Side-chain replacements in a nanobody against a NifU domain protein

A phenylalanine on a helix, with methionines and acidic residues for neighbours, marked the site on the target, the NIF system FeS cluster assembly NifU C-terminal domain-containing protein. The binder was a nanobody of 116 residues, numbered sequentially along its chain rather than by an antibody scheme. Every structure and every effect on binding was computed, not measured.

Target sequence: MTVSETIIEDALETMRPFLKKDGGDVELVSYENKVVTLKLLGACSTCSISHFTMKAGLEETIKNMLPEVLEVLAVE

Starting nanobody: QLQLVESGGGLVQAGGSLRLSCTASGSTDIYGWFRQGPGKEREFVAYIFLILDRIYYADSVKGRFTISRDNAKNTLYLQMNSLKSEDTAVYYCAALDPSLYFRWVWGKGTRVTVSS

Folding the sequences together gives this model.
């Protein structure tokens, strides 16, 4: 894993307990061409409000920590 | 409500040292120092993940700057050594507030000017 991917994974691990409290989880799918692709799991994958809200928080965190990131995508 | 207050900025000659402080009103897990130089975008300087016990530095400061924390005082430090003119910036303390939506909290910044 690159240093950038390690930073992303550490950020996800820090936020994971809060996601799990709401019945969700997250997985790093890829970081390529300055695009971070995440998989939102459980309640985060199916509820439109929870999905949008969690994706926004994850995106804000990733972009703050790695400002070179162009896009954060969520897949199912 | 988490609040962050930076201090310790000032004018220093190249090759000199400064220590920045950031006092937090509460505790969280991820803290960092960021900076924004004249005409530049904001960039990270250092992160500390308290639970994971991990520290990251930007390549431009590695070996010169040290992030640390005094848990008893809820205070984050940035020790800056071997300062260069390129380090001139407003330095911000930031932390992840684990509210419902993972909001980041920012201090208002402390100015560091490195003269040649």
């Amino acid at each position: 894993m690159t240093v950038s991917e390690t930073i992303i994974e550490d950020a996800l691990e820090t936020m994971r307990p809060f996601l799990k409290k709401d019945g969700g989880d997250v997985e790093l799918v890829s970081y390529e061409n300055k695009v971070v692709t995440l998989k939102l799991l459980g309640a985060c994958s199916t509820c439109s409000i929870s999905h949008f809200t969690m994706k926004a928080g994850l995106e804000e965190t990733i972009k703050n920590m790695l400002p070179e990131v162009l896009e954060v995508l969520a897949v199912e | 409500q988490l609040q962050l207050v930076e201090s310790g900025g000032g004018l220093v000659q190249a090759g000199g040292s400064l220590r920045l402080s950031c006092t937090a009103s509460g505790s969280t897990d991820i803290y960092g120092w960021f900076r924004q130089g004249p005409g530049k975008e904001r960039e990270f300087v250092a992160y500390i993940f308290l639970i994971l016990d991990r520290i990251y530095y930007a390549d431009s400061v590695k070996g010169r700057f040290t992030i640390s924390r005094d848990n008893a005082k809820n205070t984050l430090y940035l020790q800056m050594n071997s300062l260069k003119s390129e380090d001139t910036a407003v330095y911000y303390c930031a932390a992840l507030d684990p509210s419902l939506y993972f909001r980041w909290v920012w201090g208002k910044g402390t100015r560091v000017t490195v003269s040649s």

That phenylalanine, the target's Phe18, lay with Met15 against the binder's Leu96, Pro98 and Phe102. The binder's Arg54 and Tyr56 made polar contacts with the target's Asp10, and its Trp104 lay along the target helix from Glu60 to Met65. Each round was built on, and compared with, the best design so far, the parent sequence.

In round 1, the D29T variant showed improved predicted binding. The binder's Asp29 had hydrogen-bonded to the target's Thr14. Threonine gave up that bond but rested against both Thr14 and Phe18, where its methyl group probably suited the aromatic ring better than a carboxylate. The binder's Ile30 also reached the target's Met65, and its Phe49 the target's Ala11. D29T was carried forward.

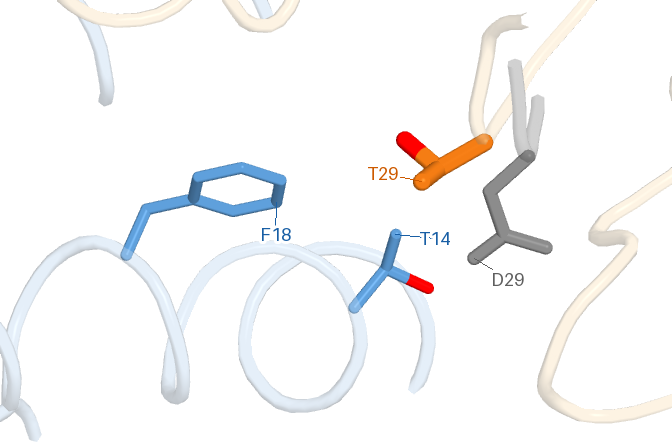
D29T beside the target's Thr14 and Phe18, with the old side chain gray, the new one orange and target residues blue. Only one of the repeated predictions is pictured each time, with dashes for its possible hydrogen bonds; a bond that most other predictions lack is treated as absent in the text.

With F49H+W104T in round 2, predicted binding appeared greatly diminished. The binder's Phe49 had covered the target's Asp10, Ala11 and Met65, while its Trp104 had spanned Glu60, Thr61, Asn64 and Met65 and hydrogen-bonded to Thr61. The variant could not be placed reliably. Losing so much aromatic surface was a likely cause, though the two replacements could not be separated.

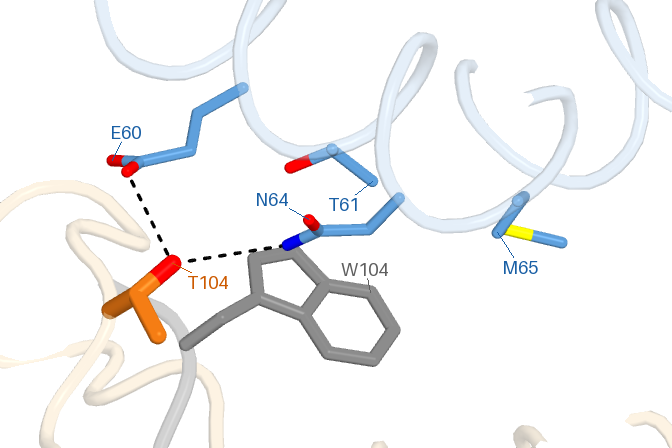
W104T with the target's Glu60, Thr61, Asn64 and Met65.

For T29D+F49I in round 3, predicted affinity came out about level. The binder's Asp29 only grazed the target's Thr14, and its Ile49 kept the target's Asp10 and Met65 but not Ala11. Elsewhere the binder's Phe44 met the target's Pro67, while its Ile30 left Met65 and its Tyr47 lost a hydrogen bond to the backbone of Asn64. Position 49 apparently did not need a ring, but the parent sequence stayed.

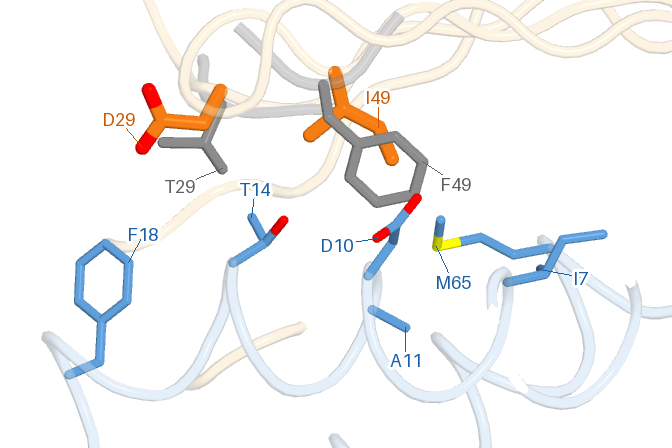
T29D+F49I with the target's Asp10, Ala11, Thr14, Phe18 and Met65.

Had the binder taken on F49H+W104K, from round 4, the expected result would have been a large loss of binding. No dependable pose emerged. Lysine might in principle pair with the target's Glu60, but a flexible, charged chain was probably a poor substitute for the flat indole of the binder's Trp104. Histidine at position 49 may again have contributed.

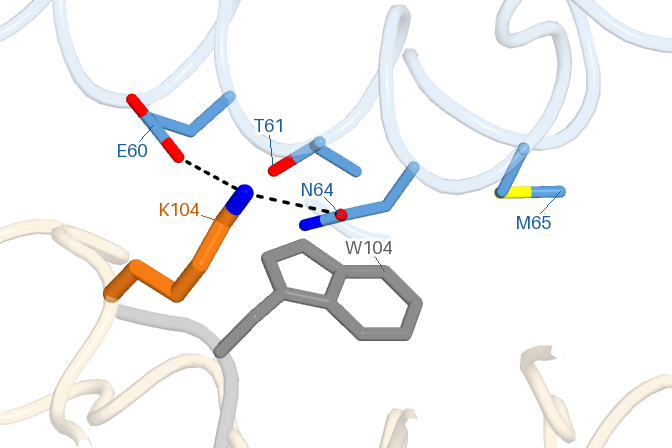
W104K with the target's Glu60, Thr61, Asn64 and Met65.

According to the prediction for round 5, T29W+F102D made the binder far worse at holding the target, and its position became uncertain. The binder's Phe102 had sat among the target's Met15, Phe18, Leu19 and Gly57, a nonpolar patch where burying a carboxylate should be costly. Tryptophan at binder position 29 could also have crowded the target's Thr14 and Phe18.

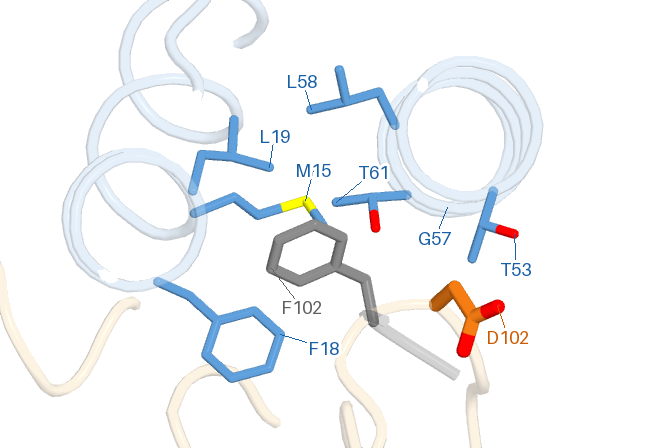
F102D with the target's Met15, Phe18, Leu19 and Gly57.

The L96R variant of round 6 showed sharply reduced predicted binding. The binder's Leu96 only brushed the target's Met15 and Thr61 in the parent sequence, yet arginine left no convincing complex. Such light contacts hardly explained the size of the drop; more likely, a long charged side chain could not be accommodated there.

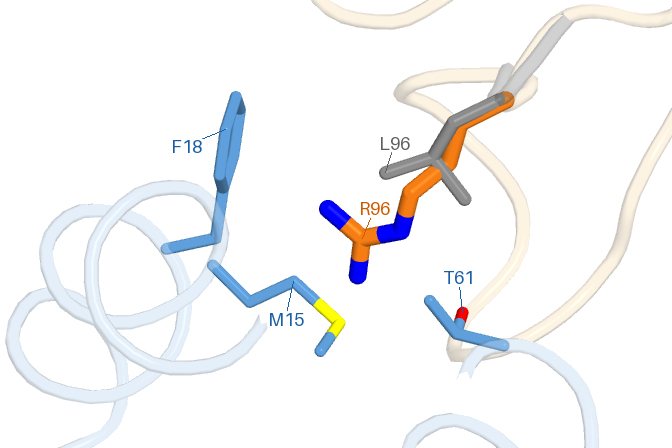
L96R laid onto the earlier design's pose, with the target's Met15, Phe18 and Thr61.

In the presence of I30V, in round 7, modelled binding appeared diminished. The binder's Ile30 had bridged the target's Thr14 and Met65. Valine is just one carbon smaller and may have been too short to reach both, although the pose was too uncertain to confirm this.

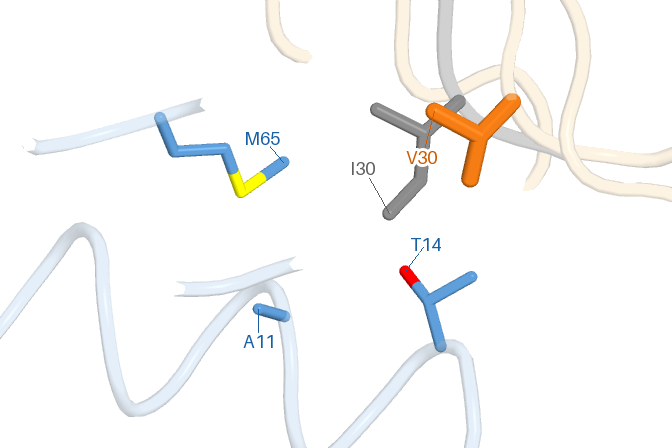
I30V with the target's Ala11, Thr14 and Met65.

For I30M+Y47E in round 8, predicted affinity was far down, with no trustworthy placement. The binder's Tyr47 had leaned on the target's Met65 and hydrogen-bonded to the backbone of Asn64 and Met65. Glutamate offers neither a ring nor a hydroxyl donor, and methionine at binder position 30 exchanged a rigid branch for a flexible chain. Either could have unsettled the packing around the target's Met65.

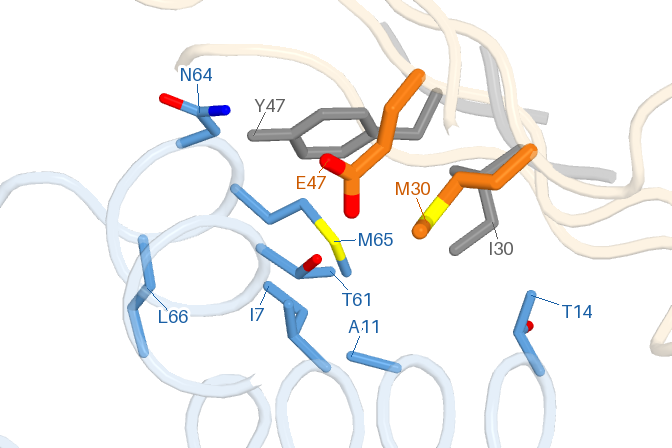
I30M+Y47E with the target's Thr14, Asn64 and Met65.

Adopting Y101R+W104P, from round 9, would have brought a large predicted loss of binding. The binder's Tyr101 had touched the target's Thr53, and its Trp104 had covered the helix around Thr61. The variant found no reliable pose. Proline removed the indole and could have distorted the loop, though the arginine's share was unknown.

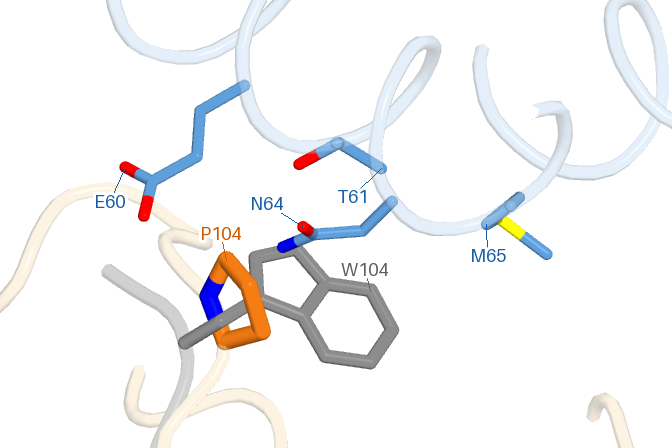
W104P laid onto the earlier design's pose, with the target's Glu60, Thr61, Asn64 and Met65.

In round 10, W104H was predicted to make the binder far worse at holding the target. This isolated binder position 104, and again the complex was poorly defined. Histidine is aromatic and can donate a hydrogen bond, so the result suggested that the target's Glu60 to Met65 stretch needed the size and reach of the whole indole.

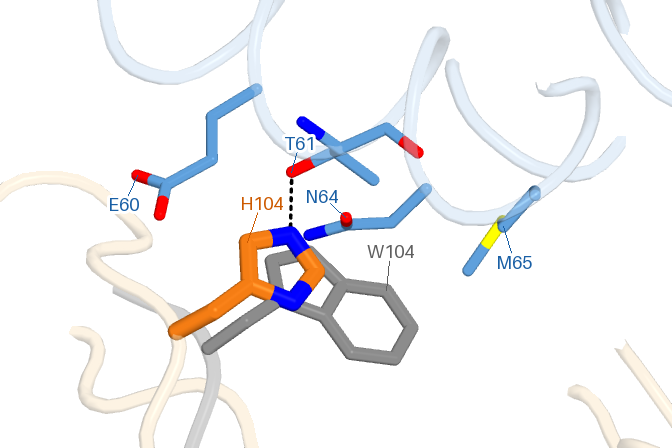
W104H with the target's Glu60, Thr61, Asn64 and Met65.

The Y56F+R103N variant of round 11 showed reduced computed binding. The binder's Phe56 stayed on the target's Ile7 but lost the tyrosine's packing and hydrogen bond with Asp10. Its Asn103, like the arginine before it, only skimmed the target's Glu60. The binder's Tyr47 also lost its bond to the target's Asn64, and its Leu52 left Glu13. The missing hydroxyl was a plausible cause, but was not tested alone.

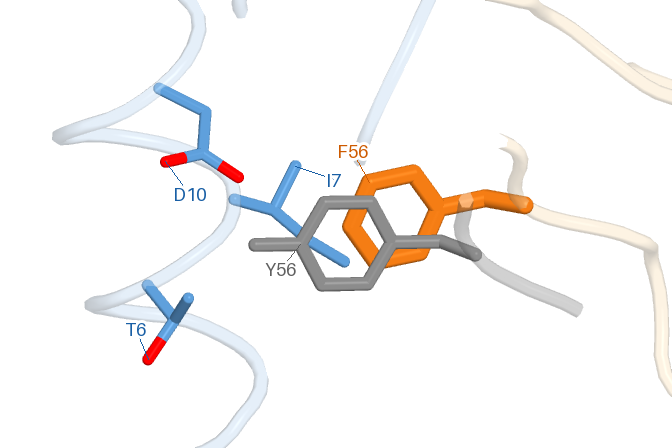
Y56F with the target's Thr6, Ile7 and Asp10.

With Y56M+Y101T in round 12, predicted binding appeared weaker, and the new contacts could not be read with confidence. Methionine could not reproduce the hydrogen bond from the binder's Tyr56 to the target's Asp10, and threonine at position 101 may have fallen short of the target's Thr53.

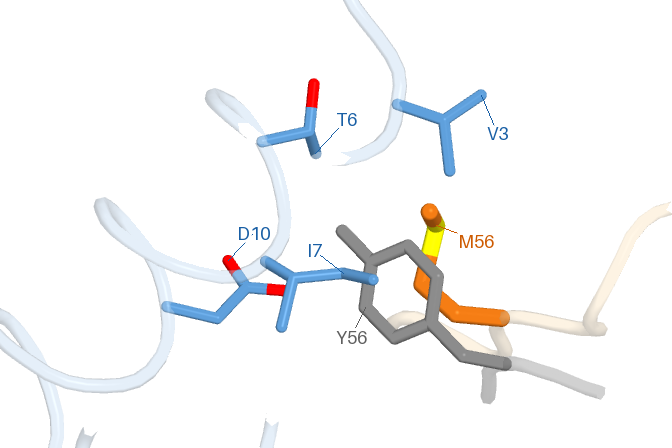
Y56M with the target's Val3, Thr6, Ile7 and Asp10.

For F49V+Y101H in round 13, predicted affinity rose greatly. The binder's Val49 made only glancing contact with the target's Asp10, Thr14 and Met65, and its His101 kept Thr53. The gains lay elsewhere: the binder's Thr29 hydrogen-bonded to the backbone of the target's Thr14, and its Phe44 and Ile51 reached Pro67 and Pro17, respectively. Its Tyr47 lost the bond to the target's Asn64, and its Phe102 left Gly57. Smaller side chains perhaps let the nanobody settle differently, though neither replacement could claim the credit alone. Both entered the parent sequence.

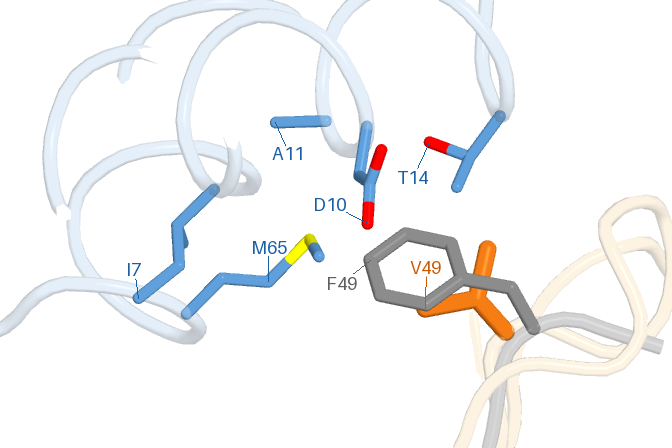
F49V with the target's Asp10, Ala11, Thr14 and Met65.

Had the binder taken on Y56V+R103L, from round 14, a large loss of binding would have been expected. Its Val56 held no steady contact, where tyrosine had engaged the target's Ile7 and Asp10. In the new parent sequence the binder's Arg103 formed a salt bridge with the target's Glu60, which leucine merely grazed, and its Leu96 lost Phe18 as well. Releasing both acidic residues at once probably contributed.

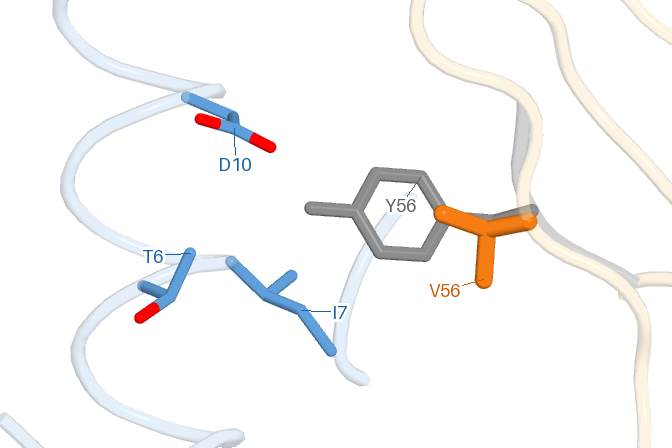
Y56V with the target's Thr6, Ile7 and Asp10.

According to the prediction for round 15, H101Y+F102V left the binder about as good at holding the target. Its Val102 kept the target's Met15 and Phe18 while giving up Leu19, Thr53 and Met54. The restored Tyr101 scarcely reached Thr53, and the binder's Ile51 gained the target's Glu13. Much of the ring's reach at position 102 therefore seemed dispensable, but the pair was not kept.

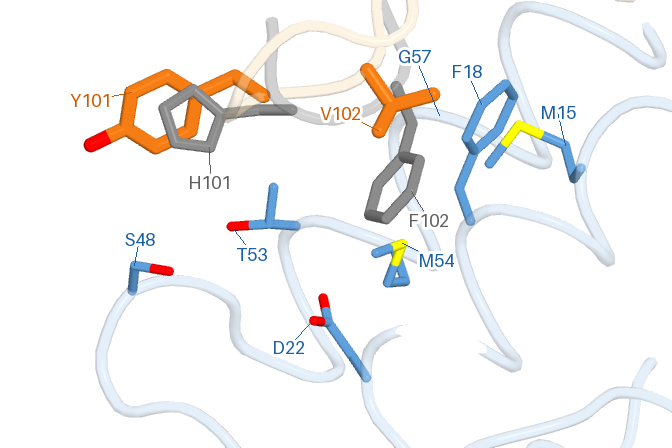
H101Y+F102V with the target's Met15, Phe18, Thr53 and Met54.

The Y31M+F102V variant of round 16 showed improved predicted binding. The binder's Val102 again held the target's Met15 and Phe18, and its Ile51 shifted from the target's Pro17 to Glu13. Neither tyrosine nor methionine at binder position 31 made steady contact with the target, so the contacts did not explain the gain. The variant differed from that of round 15 at both 31 and 101, which left the methionine's role unresolved. Both replacements were carried forward.

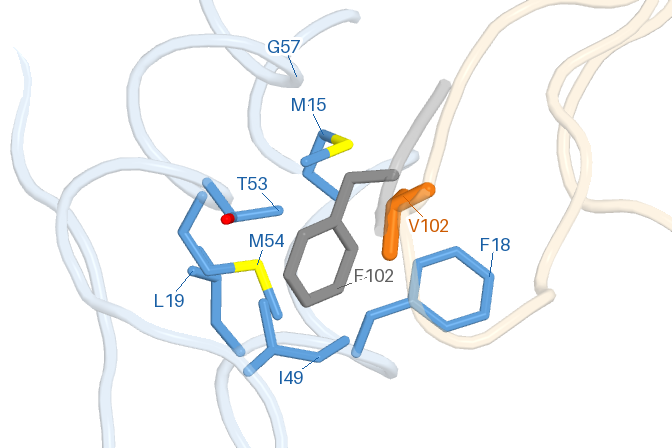
F102V with the target's Met15, Phe18, Leu19, Thr53 and Met54.

In the presence of T29D+V102G, in round 17, modelled binding appeared greatly diminished. The binder's Asp29 lost the threonine's bond to the backbone of the target's Thr14 and its contact with Phe18. Its Gly102 barely reached the target's Met15 and Phe18, and its Trp104 lost a backbone hydrogen bond with Glu60. Both replacements stripped cover from the target's Phe18, and glycine may also have loosened the loop.

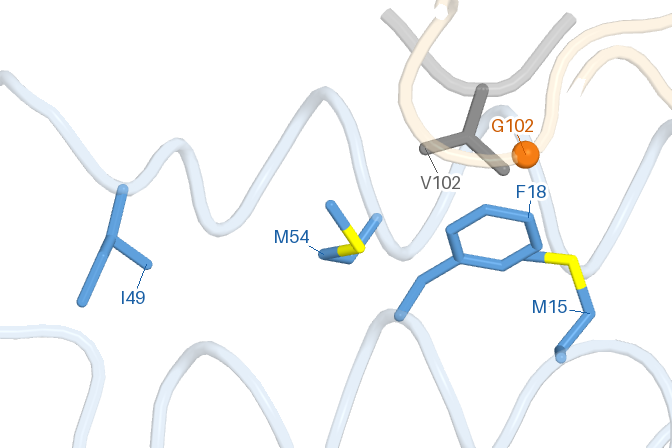
V102G with the target's Met15, Phe18, Ile49 and Met54.

The best design overall was that of round 16, carrying D29T+Y31M+F49V+Y101H+F102V. Its predicted binding was far better than that of the starting nanobody, and its interface was modelled with confidence.

Final nanobody: QLQLVESGGGLVQAGGSLRLSCTASGSTTIMGWFRQGPGKEREFVAYIVLILDRIYYADSVKGRFTISRDNAKNTLYLQMNSLKSEDTAVYYCAALDPSLHVRWVWGKGTRVTVSS

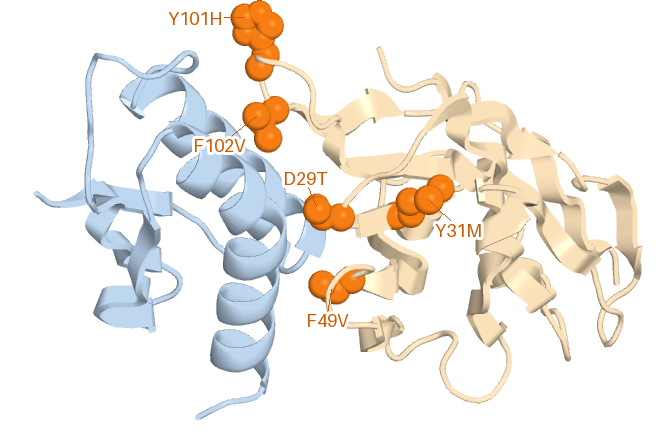
The final complex, with the target pale blue, the binder pale orange and side chains that differ from the start as orange spheres.

The predictions favored a binder that covered the target's Thr14, Met15 and Phe18 with uncharged, mostly nonpolar side chains: threonine at 29, isoleucine at 30, leucine at 96, proline at 98 and valine or phenylalanine at 102. Against the helix from Glu60 to Met65 they favored the binder's Trp104, with Tyr47 bonding to the target's backbone. The target's Asp10 was best served by the binder's Tyr56 alongside a salt bridge from Arg54, although Arg54, like Pro98, was never varied. Valine at 49 and histidine at 101 were favored as a pair.

The clearest things to avoid in the binder, each tested alone, were arginine at 96, a smaller ring at 104 and a shorter side chain at 30. Paired replacements also argued against aspartate or glycine at 102, glutamate at 47, and giving up Tyr56 or Arg103. Within those limits, the predictions did not demand bulk everywhere, and the best design had a compact valine at both 49 and 102.